# An antibody Fv at the DUF7256 interface

The starting design is an Fv that straddles an acidic loop and a neighboring helix on a DUF7256 domain-containing protein from an unclassified Curvibacter. Every structure here is computed, so all statements about binding are predictions, not measurements.

Target: MKPKLFAQLRPRQPLSALILALDDDWRPPEPQDQGGIWGVNHGCFARIDVQQQLGVVGFYRAFPGAFSFEGLSLGMSLAAARAHRPTLTPAALPPGQPVQLTEYRDLTAAGDLLRVRFFRRQLVGLELECPGRVYPGALAEAPADPSGPGLEQVWGG

Starting Fv: VH: EVKLQESGPGLVAPSQSLSITCTVSGFSLSNSSVNWVRQPPGKGLEWLGMIYSDGFTAYNSALKSRLSISKDNSKSQVFLKMNSLQTDDTARYYCARLTSTEEGTLGSYWGQGTSVTVSS VL: DIELTQSPASLAVSLGQRATISCRASKSFSENWGLFMFWYQQKPGQPPKLLIYLASNRASGVPDRFWGSGSGTDFTLNIHPVEEEDAATYYCQHYYGYTRTFGAGTKLEIK

Modelled complex:
């Protein structure tokens, strides 16, 4: 996996751009999964729509390279992130998440949904999603609880 | 720059084990996967298995019970072990990066292969 | 497990003509997994060389006369115009789940 190339991936880019970044060093979470989800132990995530374009790209604490997006970076404090991007809005998380996990959302200038997750007030995950994309069949989700008690082992190493 | 080189025993008796070493240079095993592929004389390619950068292994289901792939990142070596050899395991054994990116382009890198003959 | 059937097993083509090589998968792929089809060229005494990735993209340094197409279960490699240096065996290869599978190969000879 080429971290420098993966860090530059954005929604709407073709599957070929993802494959260049992955460098034959990726696998789906389950053997029959569709959509090219990269394994969680590399600190990144991608979802491929039925048009073979990136619909979602995600970056998590275990990501092996430098990453930033519009002034946001992994490990950044919640306070610094909100000061830098005051349009970040709190979002509800699914039931069963730790109290210390929070999610904030925004829209980018390109119209992508920005999801930013904080654990103990530090940025541990950032996802970009092009809204309205259609994905193949029974596509595997990102890890069932990427923000659970083992966050460092699943999302941030 | 990128190189892979196989080293194996050449001749092996039936029912014995095969051990082959793939020595790599020009890339790090901590960042790349490596595949094993064999080719019997005059026949096609058969994928045997692979090892990912993080150490996860996958195997050809028909051969899985006889195969073991491991590596030593610090020595830049990948190891193939195959048990219970038969004469139809006679082949040229390759280690390879089946698809790889170098300088923003996609290609493949193969060793020259090592010939293994299984004969009494 | 997915089996790949290549056809024909061999063909002979005159210089300047078109060669078409087929690869069929034993079961239907999803739309994304159907694109994980690759083509390799192998000349005698040499290791294989990647020609086509993701069904239709040429690897670096591969001439435009090689092109791939297909989806689902049916894939083709086309060579037009065929040149002397194209005499080789061609393999399709699929990636599904954790495993890769090679086709049996198609030998191309120049008449």
């Amino acid at each position: 996996m080429k971290p420098k190339l993966f860090a530059q991936l954005r929604p709407r880019q073709p599957l070929s751009a993802l494959i260049l970044a992955l460098d034959d060093d990726w696998r789906p979470p389950e053997p029959q999964d569709q959509g090219g989800i990269w394994g969680v132990n590399h600190g990144c995530f991608a979802r491929i729509d039925v048009q073979q374009q990136l619909g979602v790209v995600g970056f998590y604490r275990a990501f092996p390279g430098a990453f930033s997006f519009e002034g946001l970076s992994l490990g950044m404090s919640l306070a610094a992130a909100r000061a830098h991007r005051p349009t970040l809005t709190p979002a509800a998380l699914p039931p069963g998440q730790p109290v210390q996990l929070t999610e904030y959302r925004d829209l980018t200038a390109a119209g992508d949904l920005l999801r930013v997750r904080f654990f103990r007030r530090q940025l541990v995950g950032l996802e970009l999603e092009c809204p309205g994309r259609v994905y193949p069949g029974a596509l595997a989700e990102a890890p069932a609880d990427p923000s659970g008690p083992g966050l460092e082992q699943v999302w941030g190493g | 720059e990128v190189k892979l080189q196989e080293s194996g025993p050449g001749l092996v008796a039936p029912s014995q084990s095969l051990s082959i070493t793939c020595t790599v240079s020009g890339f790090s095993l901590s960042n790349s996967s490596v595949n094993w592929v064999r080719q019997p004389p005059g026949k096609g390619l058969e994928w045997l298995g692979m090892i990912y950068s993080d150490g996860f292994t996958a195997y050809n289901s028909a051969l899985k019970s006889r195969l073991s792939i491991s590596k030593d990142n610090s020595k830049s070596q990948v190891f193939l072990k195959m048990n219970s050899l038969q004469t139809d395991d006679t082949a040229r054994y390759y280690c390879a990066r089946l698809t790889s990116t170098e300088e923003g382009t996609l290609g493949s890198y193969w060793g020259q292969g090592t010939s293994v003959t299984v004969s009494s | 497990d997915i089996e790949l059937t290549q056809s024909p097993a061999s063909l002979a083509v005159s210089l300047g003509q078109r060669a078409t090589i087929s690869c069929r998968a034993s079961k239907s792929f999803s739309e994304n997994w159907g694109l994980f089809m690759f083509w390799y060229q192998q000349k005698p005494g040499q290791p294989p060389k990647l020609l086509i990735y993701l069904a239709s993209n040429r690897a670096s340094g591969v001439p435009d006369r090689f092109w791939g197409s297909g989806s689902g279960t049916d894939f083709t490699l086309n060579i037009h115009p065929v040149e002397e240096e194209d005499a080789a065996t061609y393999y399709c290869q699929h990636y599904y789940g954790y495993t890769r599978t090679f086709g049996a190969g198609t030998k191309l000879e120049i008449k």

Numbering runs sequentially along each chain. Antibody residues are marked VH or VL, and unmarked ones belong to the target.

VH meets the acidic loop with polar groups: VH Arg97 pairs with Asp23, VH Asn35 hydrogen-bonds to Asp24, and VH Ser53 to Asp25. VL Arg100 also pairs with Asp24, and VH Asp54 with Arg27. VL Phe36 and VL Leu54 cover Leu15 and Ile19 on the helix, while VL Tyr98 lies along the proline-rich stretch after Arg27. Each variant is compared with the incumbent, the best design so far.

## The helix and the Arg27 flank

The first variant puts methionine in place of VH Thr101, histidine in place of VL Leu54 and asparagine in place of VL Tyr96. Predicted affinity is lower. The pose shifts, methionine loses the threonine's hydrogen bond to the Leu20 backbone, and histidine leaves Leu15, Ser16 and Ile19 for Leu20. The asparagine also gives up the tyrosine's contact with Gln32, so several losses could contribute.

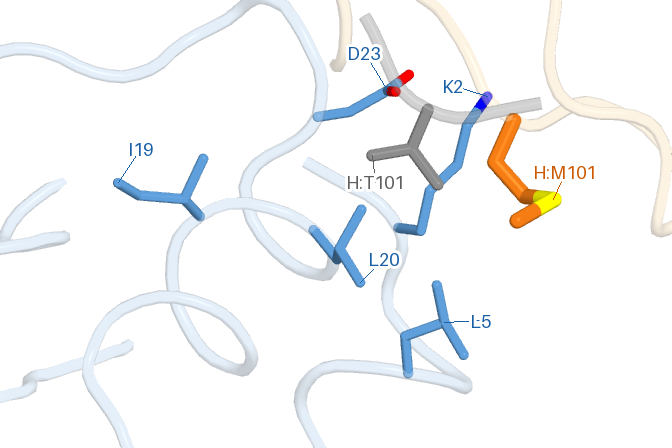
Methionine in place of VH Thr101 near Lys2, Leu20 and Asp23, with the old side chain gray, the new one orange and target residues blue. In every panel, a dashed line is a polar contact in that particular model; the text goes by what most predictions agree on, which may be fewer bonds.

Next come arginine in place of VH Ser53, lysine in place of VH Thr99 and tryptophan in place of VL Leu54. Computed binding goes down sharply. No reliable pose emerges, so the new contacts are unknown. Added positive charge looks reasonable beside aspartates, but arginine may not fit where serine bonds to Asp25.

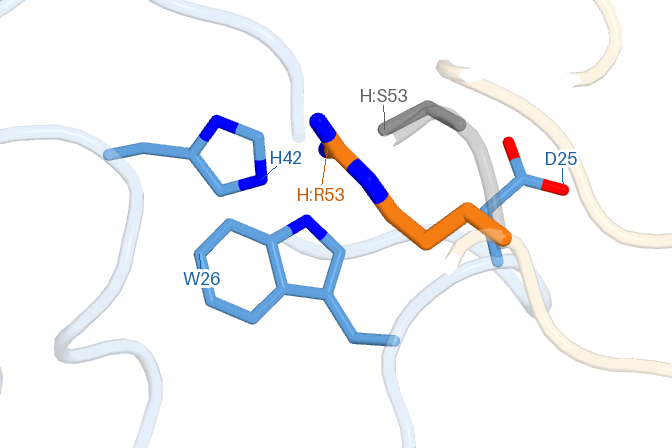
Arginine in place of VH Ser53, with Asp25, Trp26 and His42.

With tryptophan in place of VH Phe56 and histidine in place of VL Ser30, predicted affinity is about the same. The larger ring still rests against Arg27. Histidine drops the serine's contact with Gln34 and finds no lasting partner, suggesting that contact matters little here.

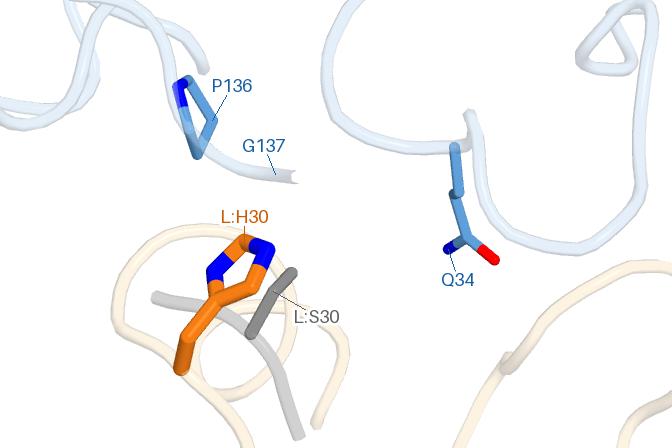
Histidine in place of VL Ser30, with Gln34 and Pro136.

Tyrosine in place of VH Phe56, arginine in place of VL Leu54 and proline in place of VL Tyr96 send computed binding down. Tyrosine adds a hydrogen bond to Glu30, but arginine only grazes Ser16 and proline leaves Gln32. The pose shifts, and VH Asn35 loses Asp24. Trading leucine for a charge on a nonpolar patch is a plausible cost.

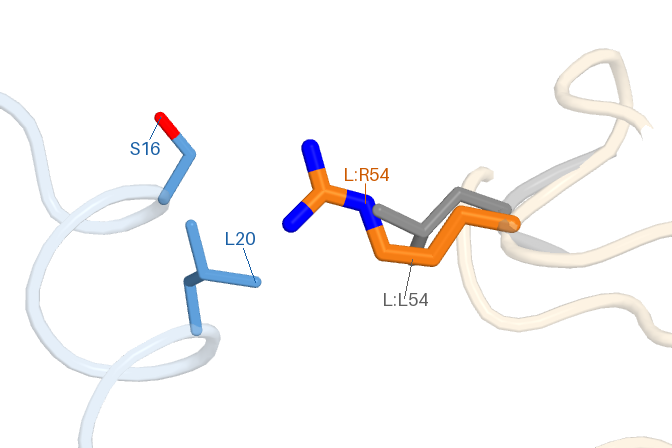
Arginine in place of VL Leu54 near Ser16 and Leu20, with the old binder overlaid on the new pose.

## The Trp26 region and CDR-L1

The next variant has leucine in place of VH Ser32, arginine in place of VH Tyr52 and arginine in place of VL Gly97. Predicted affinity is much lower. Leucine reaches Asp23 and VL Arg97 pairs with Glu30, but VH Arg52 abandons the tyrosine's hold on Trp26 and Arg27. VH Asp54 and VH Phe56 lose Arg27 too, so the new salt bridge comes with a loosened CDR-H2.

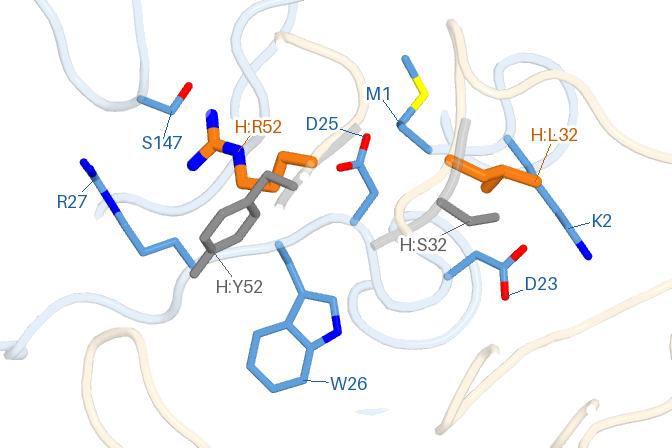
Arginine in place of VH Tyr52 and leucine in place of VH Ser32, with Asp23, Asp25, Trp26 and Arg27.

Computed binding holds about level with tyrosine in place of both VH Ser32 and VH Phe56, plus serine in place of VL Tyr95. The tyrosines lie against Asp23 and Arg27, respectively. Serine still touches Trp26 without bonding to its backbone, so the ring at VL 95 appears dispensable.

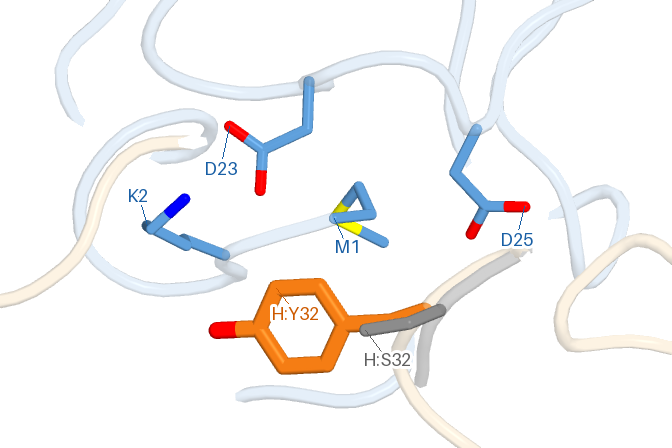
Tyrosine in place of VH Ser32, with Lys2, Asp23 and Asp25.

With glycine in place of VL Glu31, isoleucine in place of VL Asn32 and lysine in place of VL Arg100, predicted affinity is higher. Asparagine contacted Ile48 and Pro136, whereas isoleucine settles among Leu15, Trp26, Ile37 and Ile48 and makes a backbone hydrogen bond with Gln34. Lysine keeps the Asp24 salt bridge. Filling a hydrophobic pocket is the likeliest gain, perhaps aided by glycine's flexibility, though no swap is isolated. This variant becomes the incumbent.

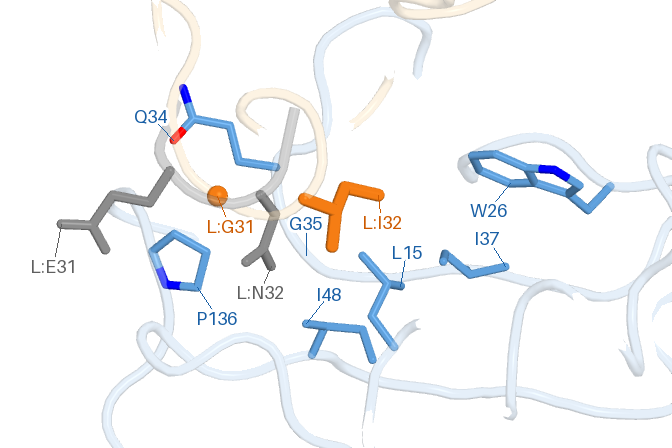
Isoleucine in place of VL Asn32 and glycine in place of VL Glu31, with Leu15, Trp26, Gln34, Ile37 and Ile48.

Glutamine in place of VH Ser32, arginine in place of VH Tyr52 and threonine in place of VH Ser100 leave predicted affinity essentially unchanged. Glutamine and threonine hydrogen-bond to Asp23. This time VH Arg52 keeps the bond to the Trp26 backbone, although it sits near the like-charged Arg27, which VH Asp54 and VH Phe56 again lose. Gains and losses may cancel.

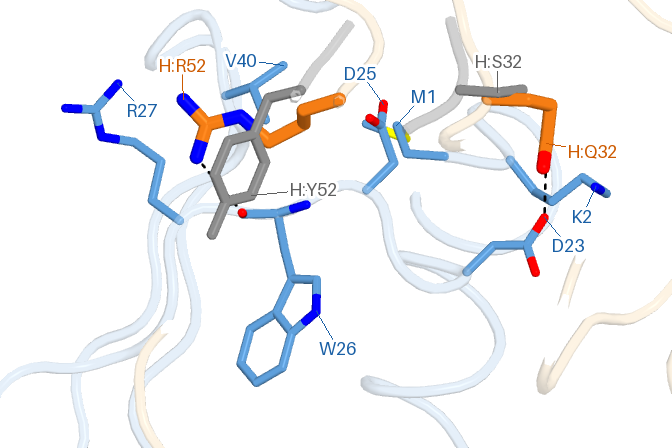
Arginine in place of VH Tyr52 and glutamine in place of VH Ser32, with Asp23, Trp26, Arg27 and Val40.

## Around Asp24 and Asp25

Tryptophan in place of VH Ser33 comes with leucine in place of VH Thr99 and arginine in place of VL Phe36, and computed binding goes far down. The complex cannot be modelled with confidence. Tryptophan could crowd the spot where serine bonds to the Asp24 backbone, and arginine puts a charge where phenylalanine covered Leu15, Ile19 and Trp26.

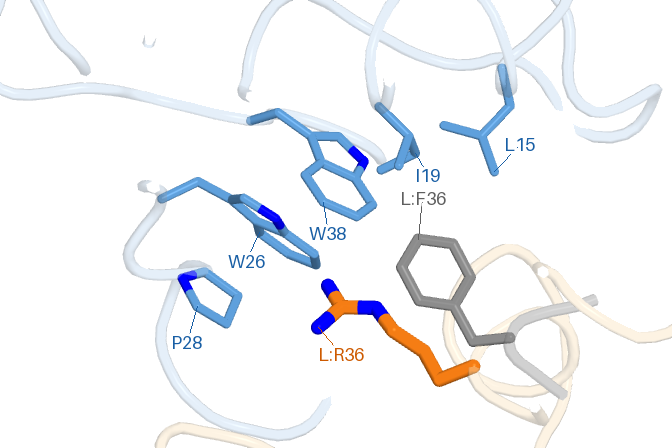
Arginine in place of VL Phe36, with Leu15, Ile19 and Trp26.

For glutamate in place of VH Ser53, tyrosine in place of VH Thr101 and proline in place of VL Gly97, predicted affinity is far lower. Glutamate bonds to His42 instead of Asp25, an unsuitable partner for another acid. Tyrosine reaches Leu5 but loses the Leu20 backbone bond, and proline meets Pro28 and Pro31. Other residues pick up Asp25, yet VH Tyr52 and VL Ile32 both come off Trp26.

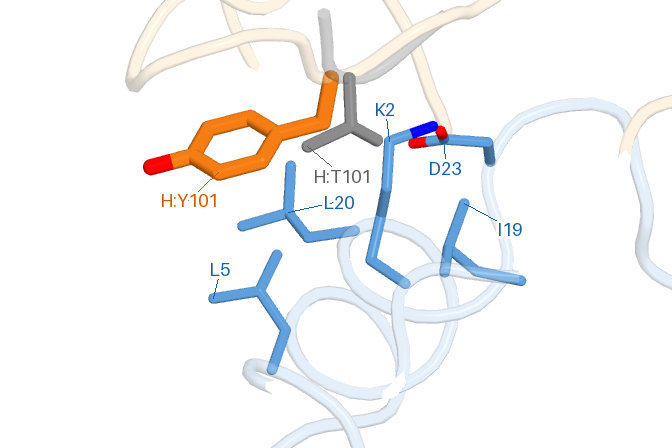
Tyrosine in place of VH Thr101, with Leu5, Leu20 and Asp23.

Arginine in place of both VL Leu35 and VL Tyr95 sends computed binding up. VL Arg95 preserves the tyrosine's packing and backbone bond with Trp26 while adding a salt bridge to Asp24. VL Arg35 keeps Gln52 and also reaches Leu15. Extra positive charge at the acidic loop is an appealing explanation, but either swap could contribute. Both carry into the new incumbent.

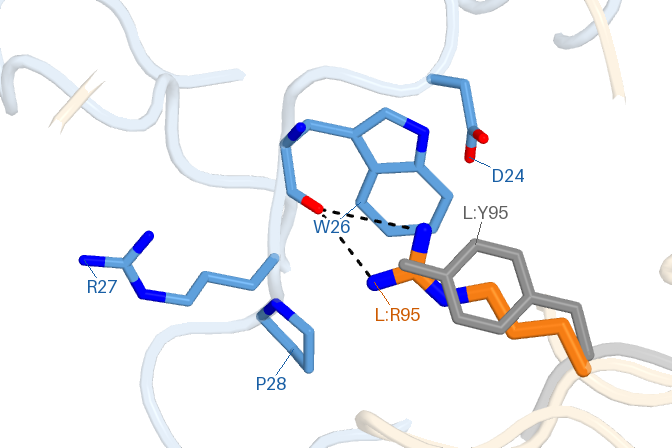
Arginine in place of VL Tyr95, with Asp24, Trp26 and Arg27.

Valine in place of VH Tyr52, glycine in place of VH Ser53 and phenylalanine in place of VL Tyr53 give much lower predicted affinity. Valine scarcely reaches a surface the tyrosine covered from Asp25 to Val40, and glycine lacks the hydroxyl that bonded to Asp25. The framework position VL 53 has little contact either way, so the stripped-down CDR-H2 is the more visible suspect.

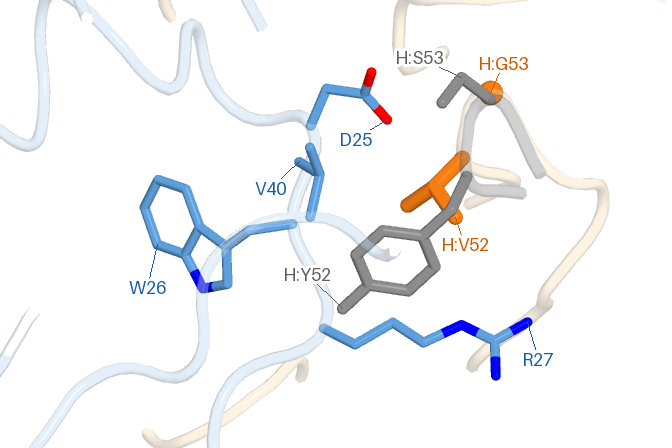
Valine in place of VH Tyr52 and glycine in place of VH Ser53, with Asp25, Trp26, Arg27 and Val40.

Computed binding drops steeply with aspartate in place of VH Asn31, asparagine in place of VH Ser33 and glutamine in place of VL Tyr53. The VH swaps retain their bonds to the Met1 and Asp24 backbones, and glutamine only brushes Ile19. VH Asn35 does lose Asp24, but the contacts hardly explain so large a drop.

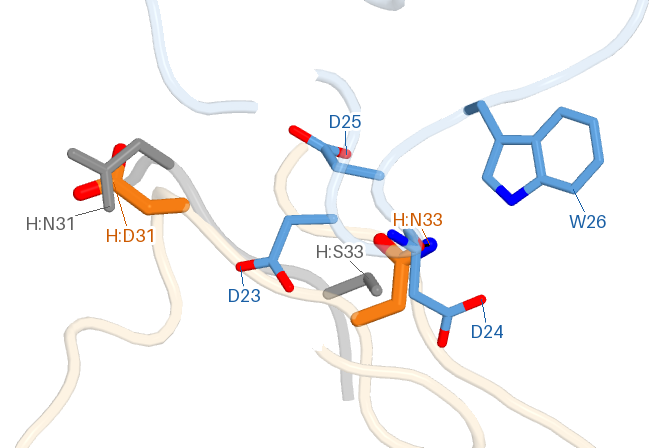
Asparagine in place of VH Ser33 and aspartate in place of VH Asn31, with Asp23, Asp24 and Asp25.

## CDR-H3 and the surrounding loops

Histidine in place of VH Thr99, glutamate in place of VH Thr101 and methionine in place of VL Arg95 leave computed binding roughly where it was. Methionine stays against Trp26 but forfeits the hydrogen bond and the Asp24 salt bridge. Histidine now contacts Asp24 and glutamate pairs with Lys2, which may compensate.

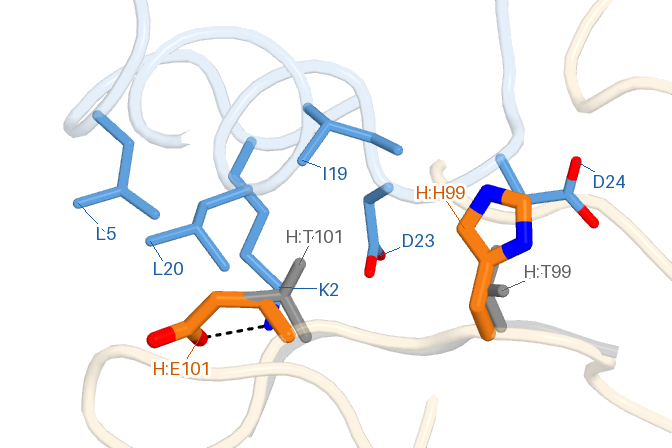
Glutamate in place of VH Thr101 and histidine in place of VH Thr99, with Lys2, Leu20, Asp23 and Asp24.

With glycine in place of VH Asp54, proline in place of VH Gly104 and phenylalanine in place of VL Arg95, predicted affinity is lower. Glycine gives up Arg27 and Val40, proline makes no lasting contact, and phenylalanine keeps only the Trp26 packing. As with methionine, the Asp24 salt bridge goes, but here no new charge pair offsets it.

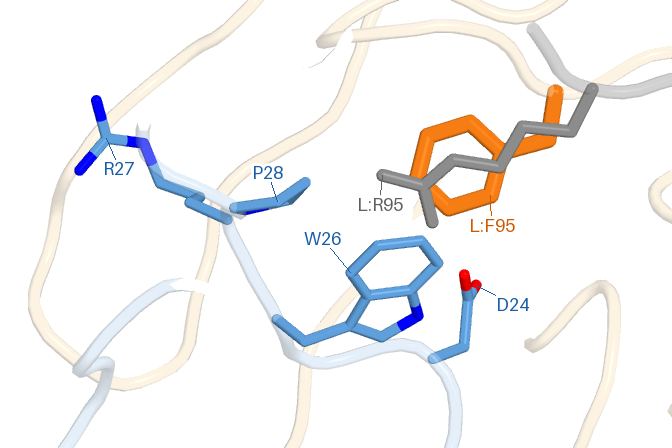
Phenylalanine in place of VL Arg95, with Asp24, Trp26 and Arg27.

Another variant puts isoleucine in place of VL Ser30, valine in place of VL Ile32 and arginine in place of VL Tyr53. Computed binding goes down a long way. Valine loses Gln34, Ile37 and Ile48, even as VL Ile30 finds Pro136 and arginine bonds to the Ile19 and Leu22 backbones. The vacated pocket probably matters, although every swap of VL Tyr53 has also accompanied a large drop.

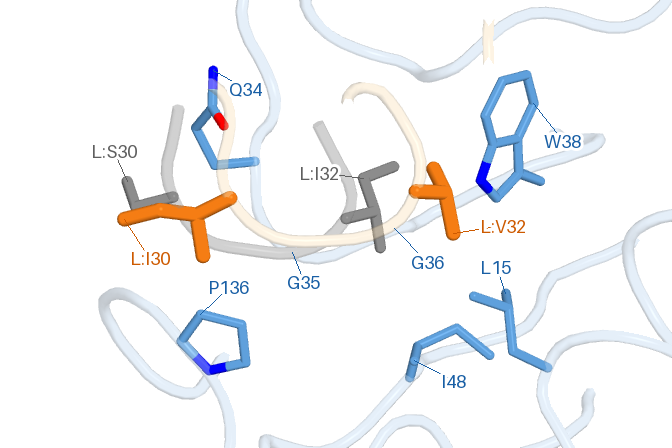
Valine in place of VL Ile32 and isoleucine in place of VL Ser30, with Gln34, Gly36, Ile48 and Pro136.

Histidine in place of VH Tyr52, tyrosine in place of VH Thr99 and phenylalanine in place of VH Thr105 give higher predicted affinity. Histidine gives up Asp25 and Trp26 but hydrogen-bonds to Arg27 and stays against Val40. The other new rings hardly touch the target, yet CDR-H3 contacts rearrange: VH Leu98 meets Asp24, and VH Ser100 takes over from VH Thr101 at Leu20 and Asp23. The rings may therefore act through loop shape. All three swaps are kept.

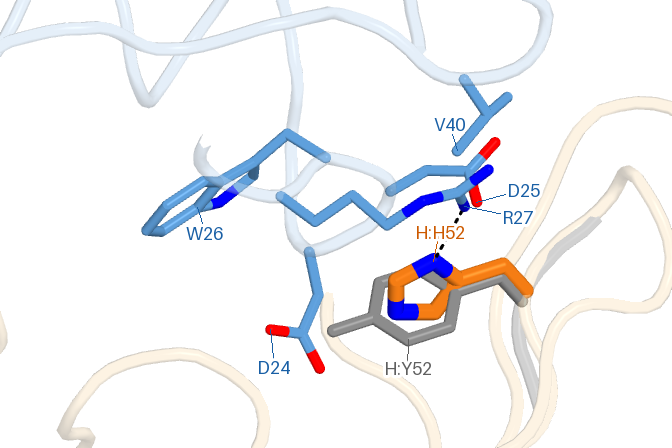
Histidine in place of VH Tyr52, with Asp25, Trp26, Arg27 and Val40.

## The interface as a whole

That last variant is the best overall, with a confidently modelled interface and predicted affinity far higher than at the start. It carries VH His52, Tyr99 and Phe105, along with VL Gly31, Ile32, Arg35, Arg95 and Lys100.

Final Fv: VH: EVKLQESGPGLVAPSQSLSITCTVSGFSLSNSSVNWVRQPPGKGLEWLGMIHSDGFTAYNSALKSRLSISKDNSKSQVFLKMNSLQTDDTARYYCARLYSTEEGFLGSYWGQGTSVTVSS VL: DIELTQSPASLAVSLGQRATISCRASKSFSGIWGRFMFWYQQKPGQPPKLLIYLASNRASGVPDRFWGSGSGTDFTLNIHPVEEEDAATYYCQHRYGYTKTFGAGTKLEIK

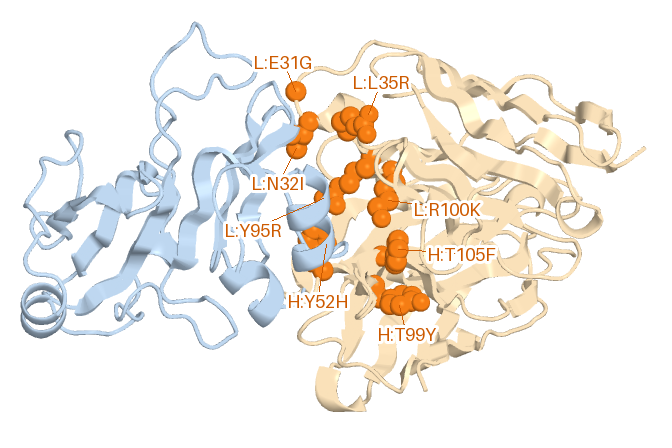
The final complex, with the target pale blue, the binder pale orange and side chains that differ from the start as orange spheres.

Because the swaps come in groups, preferences at single positions are inferences. At Asp23 to Asp25, the predictions favor small hydrogen-bonding side chains at VH 33, 35 and 53, backed by positive charges at VH 97, VL 95 and VL 100. At Arg27 they favor aspartate at VH 54 between rings at VH 52 and 56, with histidine suiting the former and the latter tolerating several aromatics.

On the hydrophobic side, they favor isoleucine at VL 32 against Ile37 and Ile48, with phenylalanine at VL 36 and leucine at VL 54 over Leu15 and Ile19. They argue against charging those helix contacts, enlarging VH Ser33, replacing VH Ser53 or shortening VL Ile32. VL Tyr53, Tyr96 and Gly97 also seem best left alone, since every variant that alters them has lower predicted affinity.